# Reshaping a minibinder against peptidase inhibitor I78

The target was peptidase inhibitor I78 from Sphingomonas.

Target sequence: MKLILISAAMLTATGCTSMPPATPPTGPCRVDDAMRRRFIGTDFKLTMRDDIQYDSNARTARVLRPDDAATMDIQPDRLNILLDDGGKVNDLRCG

Starting binder sequence: SKTMRIYKNIKKKLKKFFEERPYLKEEKKEVDEELDEIEELMKENPELQLIIAIAAVTQYILFIQEIAQKMPLPSVRKMLASLQEAHQRLLALQ

Every structure and binding outcome described here was computed rather than measured.

## Step 1: positions 72 and 80

Against the starting sequence, P to V at loop position 72 and L to I at position 80 in helix 4 were predicted to make a poorer binder. Unlike the proline, V72 reached the target, resting on Y54 and forming a backbone hydrogen bond to D55, while I80 kept the leucine's contact with target M19. However, the pose shifted. Binder E27 gained a salt bridge to target R38, but binder E20 lost target T47 and binder P22 lost target D43. The losses may have outweighed the gains, and the starting design remained the parent sequence.

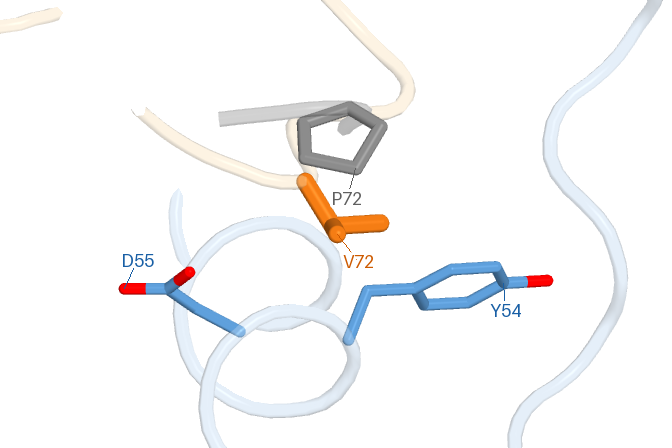
P to V at position 72 beside target Y54 and D55, with the old binder overlaid on the new pose (old side chain gray, new one orange, target residues blue). In every panel, a dashed line is a polar contact in that particular model; the text counts only contacts that most of the models share.

## Step 2: positions 23, 56 and 77

Under Y to K at position 23, A to Y at position 56 and R to M at position 77, predicted binding was far worse. The binder's loop residue Y23 had nestled among target R38, F39, M48 and D51, hydrogen bonding to D51. Its R77, in helix 4, had bonded to the backbone of target P20 and P21, while A56 in helix 3 had no lasting contact. The variant could not be placed reliably, and no single replacement could be blamed.

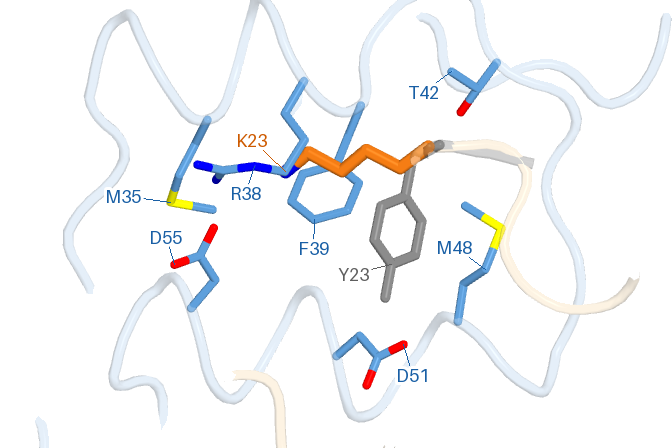
Y to K at position 23, overlaid on the earlier pose near target R38, F39, M48 and D51.

## Step 3: positions 23 and 59

Y to L at position 23 and Q to I at position 59 in the binder greatly weakened modelled binding. No dependable pose emerged. Leucine lacks tyrosine's ring and hydroxyl, which plausibly mattered beside target F39 and D51, although replacing Q59, which leaned from helix 3 onto target L3, may also have contributed.

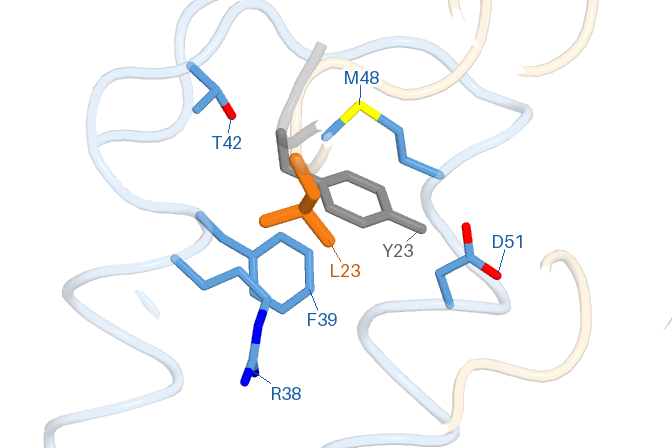
Y to L at position 23, overlaid on the earlier pose beside target R38, F39, M48 and D51.

## Step 4: position 62

When L to W at position 62 was applied, binding was expected to stay about the same. The leucine, in helix 3, had touched target M10, whereas the larger tryptophan met target A8 in a shifted pose. One nonpolar contact apparently substituted for another, and the parent sequence kept L62.

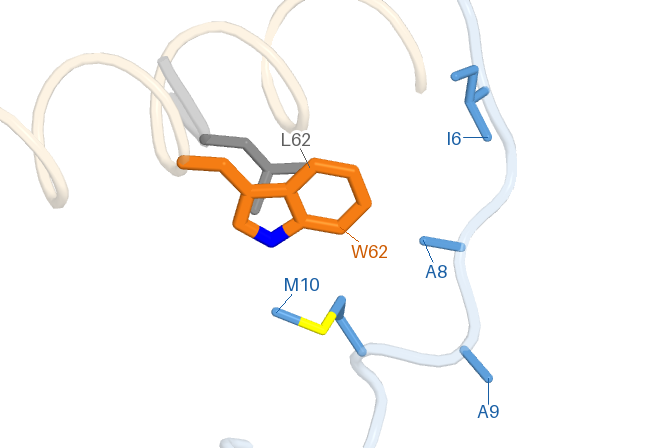
L to W at position 62, with target I6, A8, A9 and M10.

## Step 5: position 59

Against the parent sequence, Q to H at position 59 was predicted to leave the binder essentially as good as before. The pose moved, and histidine did not maintain glutamine's contact with target L3, suggesting that this contact contributed little. The replacement was not kept.

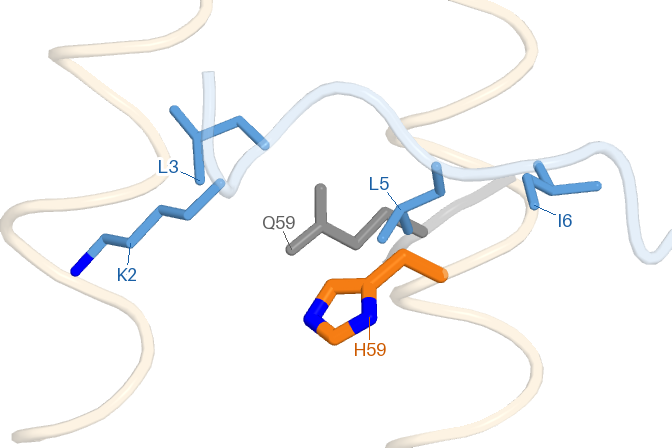
Q to H at position 59, with target K2, L3, L5 and I6.

## Step 6: position 20

Under E to I at position 20, computed binding was much worse. Binder E20, in helix 1, had lain against target T47 and made a backbone hydrogen bond to it, whereas the variant had no trustworthy pose. Isoleucine removed a negative charge near target K45 and introduced a branched, nonpolar side chain, probably a poor match for this polar patch.

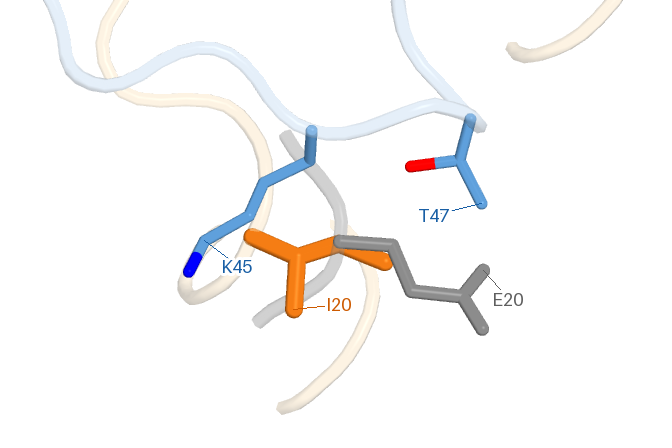
E to I at position 20, with target K45 and T47.

## Step 7: positions 20, 56 and 58

Together, E to L at position 20, A to W at position 56 and T to Y at position 58 sharply weakened predicted binding. Neither A56 nor T58, both in the binder's helix 3, had steadily touched the target, and the variant's placement was too uncertain to show what the new rings did. Losing the glutamate beside target T47 was a possible cause, though this step did not isolate it.

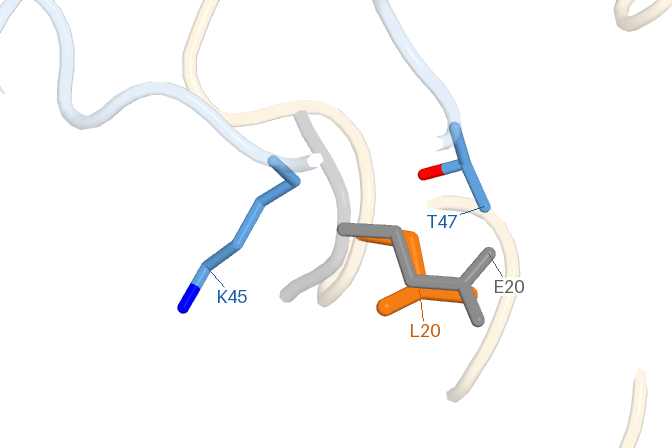
E to L at position 20, near target K45 and T47.

## Step 8: position 20

When E to Y at position 20 was applied, the hold on the target was expected to weaken. Tyrosine preserved both the contact and the backbone hydrogen bond with target T47. The pose shifted nonetheless: binder S75 gained a backbone hydrogen bond to target D51, while binder L80 left target M19. Preserving the local contacts had not protected those farther away.

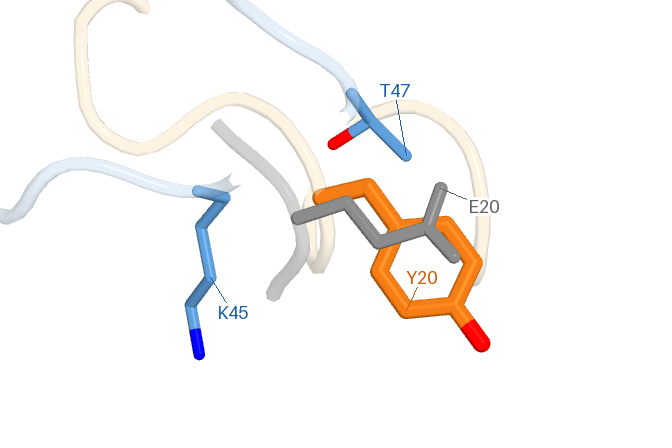
E to Y at position 20, beside target K45 and T47.

## Step 9: positions 15, 38 and 55

Against the parent sequence, K to R at position 15, I to V at position 38 and A to Q at position 55 were predicted to make a better binder. These positions lay in helices 1, 2 and 3, respectively. Binder I38 had only grazed target L3, and none of the new residues held a steady target contact at this stage, so the contacts did not explain the gain. All three replacements entered the new parent sequence.

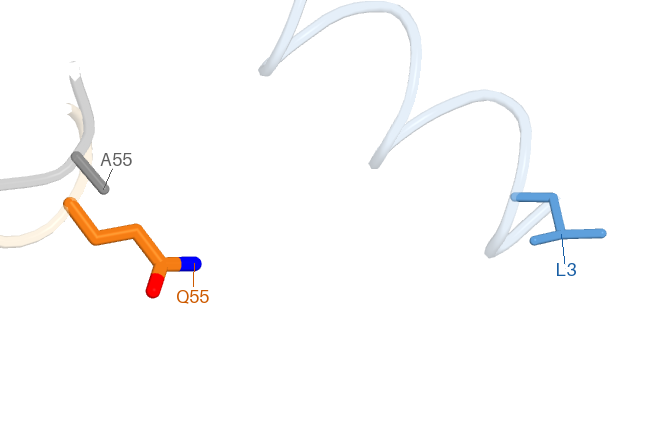
A to Q at position 55, with target L3.

## Step 10: positions 22 and 74

Under P to K at position 22 and P to T at position 74, modelled binding was far worse. The binder's loop residue P22 had rested on target D43, K45 and M48, and its P74, in helix 4, on target A22 and Y54. The variant found no convincing pose. Lost proline rigidity or repulsion between the new lysine and target K45 could have contributed.

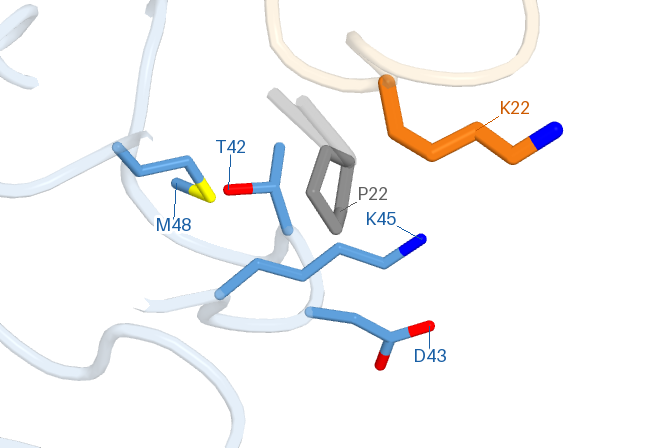
P to K at position 22, with target T42, D43, K45 and M48.

## Step 11: positions 20, 21 and 77

In the binder, E to R at position 20, R to Y at position 21 and R to I at position 77 severely weakened computed binding. E20 had contacted target T47, the loop residue R21 had formed a salt bridge with target D51, and R77 had lain against target M19. With no reliable new pose, the reversed charge at position 20 and the lost charge at position 21 were only plausible explanations.

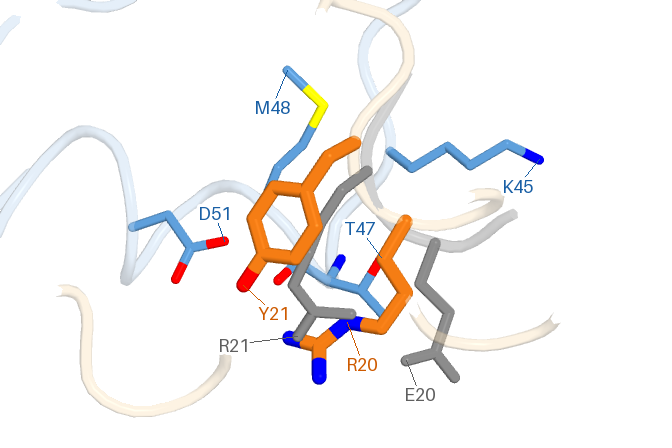
E to R at position 20 and R to Y at position 21, overlaid on the earlier pose near target K45, T47, M48 and D51.

## Step 12: position 65

When Q to N at position 65 was applied, binding was predicted to persist largely unchanged. This shortened an amide side chain in helix 3, and neither version consistently reached the target. The parent sequence kept Q65.

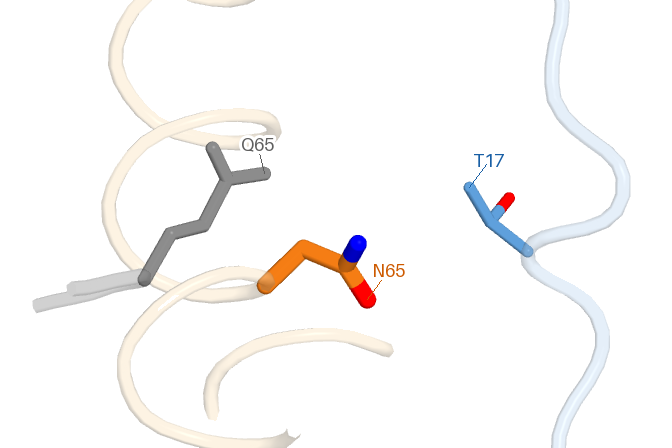
Q to N at position 65, with target T17.

## Step 13: positions 22 and 34

Relative to the parent sequence, P to T at position 22 and E to D at position 34 were predicted to give a better binder. T22 gave up target M48 but stayed against D43 and K45, adding a hydrogen bond to the D43 backbone. Threonine can donate hydrogen bonds, as proline cannot, which may have helped. In helix 2, D34 brushed target K2 where E34 had made no lasting contact, and binder Q59 gained target I6. Both replacements were carried forward, their separate contributions unknown.

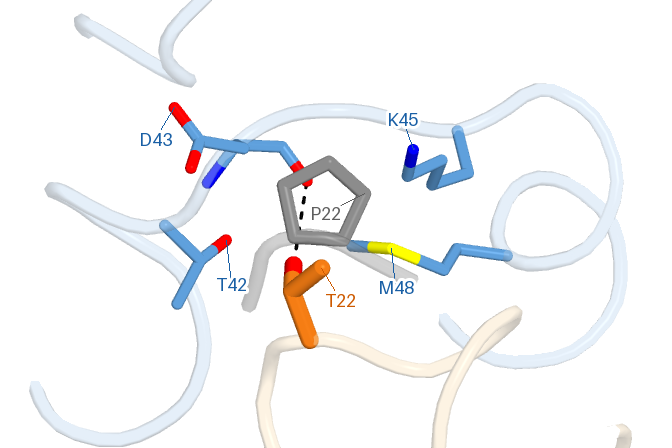
P to T at position 22, beside target T42, D43, K45 and M48.

## Step 14: positions 23 and 70

Under Y to I at position 23 and K to Q at position 70, expected binding was much worse. The binder could no longer be positioned with confidence. Its K70, in helix 3, had only skimmed target R38, so the likelier cause was losing the tyrosine's broad contact and its hydrogen bond to target D51.

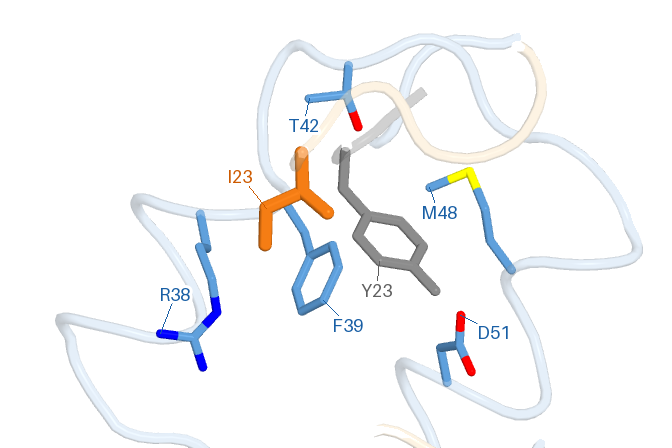
Y to I at position 23, with target R38, F39, M48 and D51.

## Step 15: position 20

On its own, E to L at position 20 in the binder greatly weakened predicted binding. As with isoleucine, no credible pose remained. This replacement alone was thus enough for a loss like that in step 7, supporting the inference that a greasy side chain was unsuited to the patch around target T47.

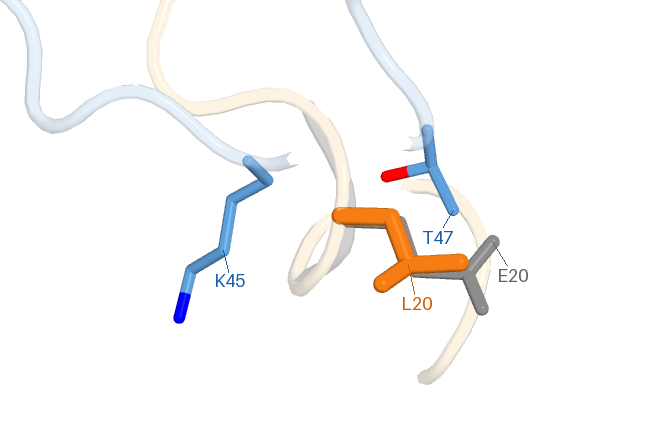
E to L at position 20, overlaid on the earlier pose beside target K45 and T47.

## Step 16: position 20

When E to D at position 20 was applied, binding was expected to remain about level. Aspartate retained the contact and backbone hydrogen bond with target T47, and binder Q84 gained a hydrogen bond to the backbone of target T17. Since tyrosine had also kept the T47 contacts yet fared worse, negative charge seemed to matter, perhaps through attraction to target K45. The parent sequence kept E20.

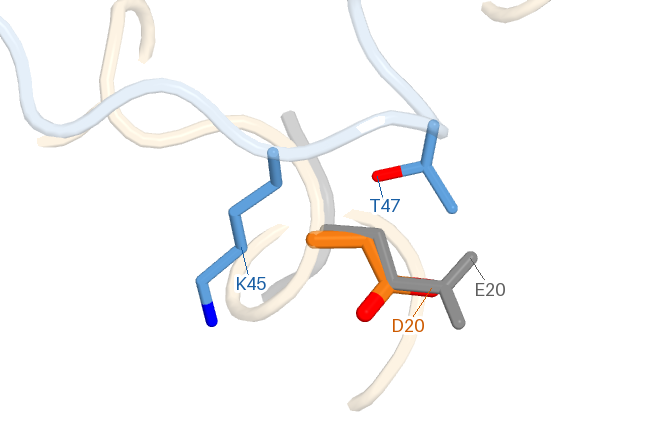
E to D at position 20, with target K45 and T47.

## Step 17: position 73

Against the parent sequence, L to F at position 73 was predicted to produce a better binder. The leucine, in a loop, had touched target D51 and D55. Phenylalanine kept those contacts and also reached target F39 and Y54, suggesting that its broad ring fitted well against these aromatic neighbours. This single replacement joined the parent sequence.

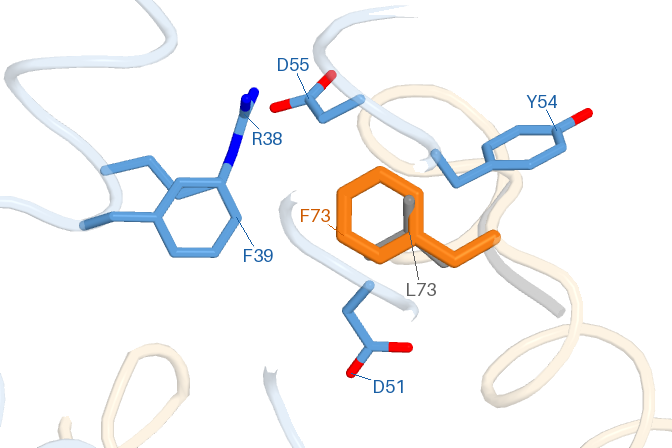
L to F at position 73, with target F39, D51, Y54 and D55.

## Step 18: position 23

Under Y to W at position 23, computed binding was far worse. Tryptophan still lay against target R38, F39, M48 and D51, but the hydrogen bond to D51 disappeared, the pose shifted, and binder T22 no longer rested on target D43. An aromatic ring alone was apparently insufficient, and the site seemed to favor tyrosine's size and hydroxyl.

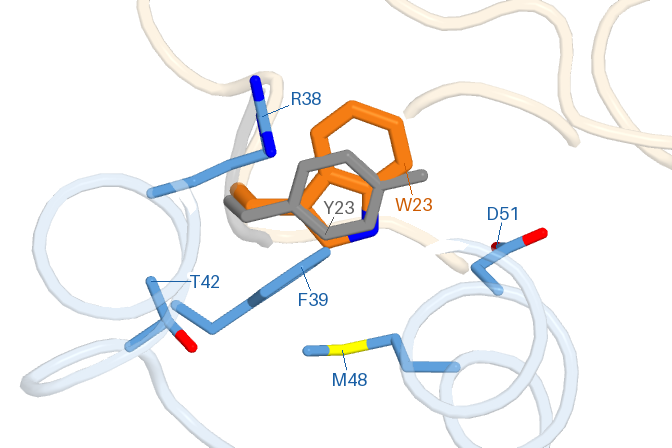
Y to W at position 23, among target R38, F39, M48 and D51.

## Step 19: position 34

In the binder's helix 2, D to W at position 34 left predicted binding roughly as it was. By this stage, D34 hydrogen bonded to the backbone of target M1 and touched target L3. Tryptophan exchanged those interactions for contact with M1, seemingly an even trade, and was not kept.

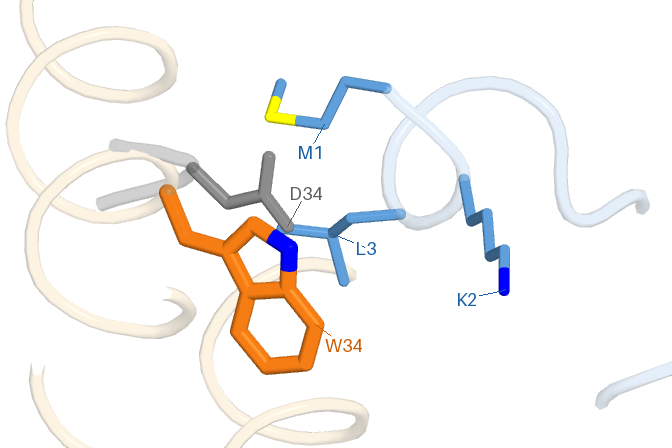
D to W at position 34, with target M1, K2 and L3.

## The resulting design

The best design came from step 17 and was predicted to bind far better than the start. It carried K to R at position 15, P to T at position 22, E to D at position 34, I to V at position 38, A to Q at position 55 and L to F at position 73.

Final binder sequence: SKTMRIYKNIKKKLRKFFEERTYLKEEKKEVDEDLDEVEELMKENPELQLIIAIQAVTQYILFIQEIAQKMPFPSVRKMLASLQEAHQRLLALQ

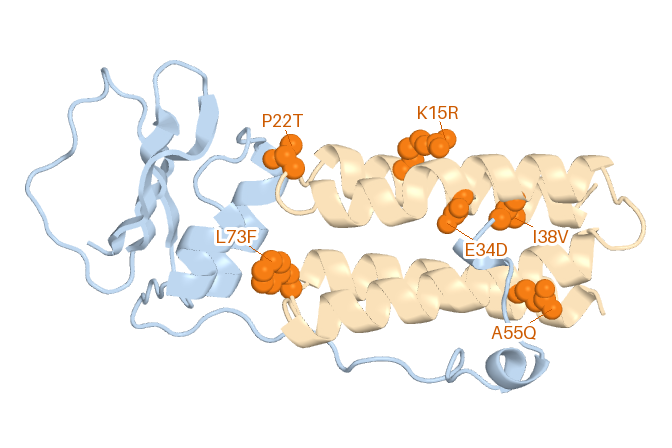
The final complex, with the target pale blue, the binder pale orange and the side chains that differ from the start as orange spheres.

## What the target asked of a binder

The predictions favored an interface centred on target D51, which formed a salt bridge with binder R21 and hydrogen bonds with binder Y23 and S75. Around it, they preferred tyrosine at position 23, phenylalanine at position 73 to reach target F39 and Y54, and an acidic residue at position 20 beside target T47. A small hydrogen bond donor at position 22 appeared to suit target D43, though it was never tested alone.

Binder P74, R77 and L80 covered the target loop from M19 to A22. Every variant that altered them fared worse, but each also carried other replacements. Contacts with the target's N-terminal stretch seemed more forgiving, as single replacements at binder positions 34, 59 and 62 made little predicted difference.

The predictions argued against nonpolar or aromatic residues at position 20 and against giving up Y23, even for tryptophan. They favored keeping the polar contacts around target D51 and T47 intact while extending aromatic contact beside them.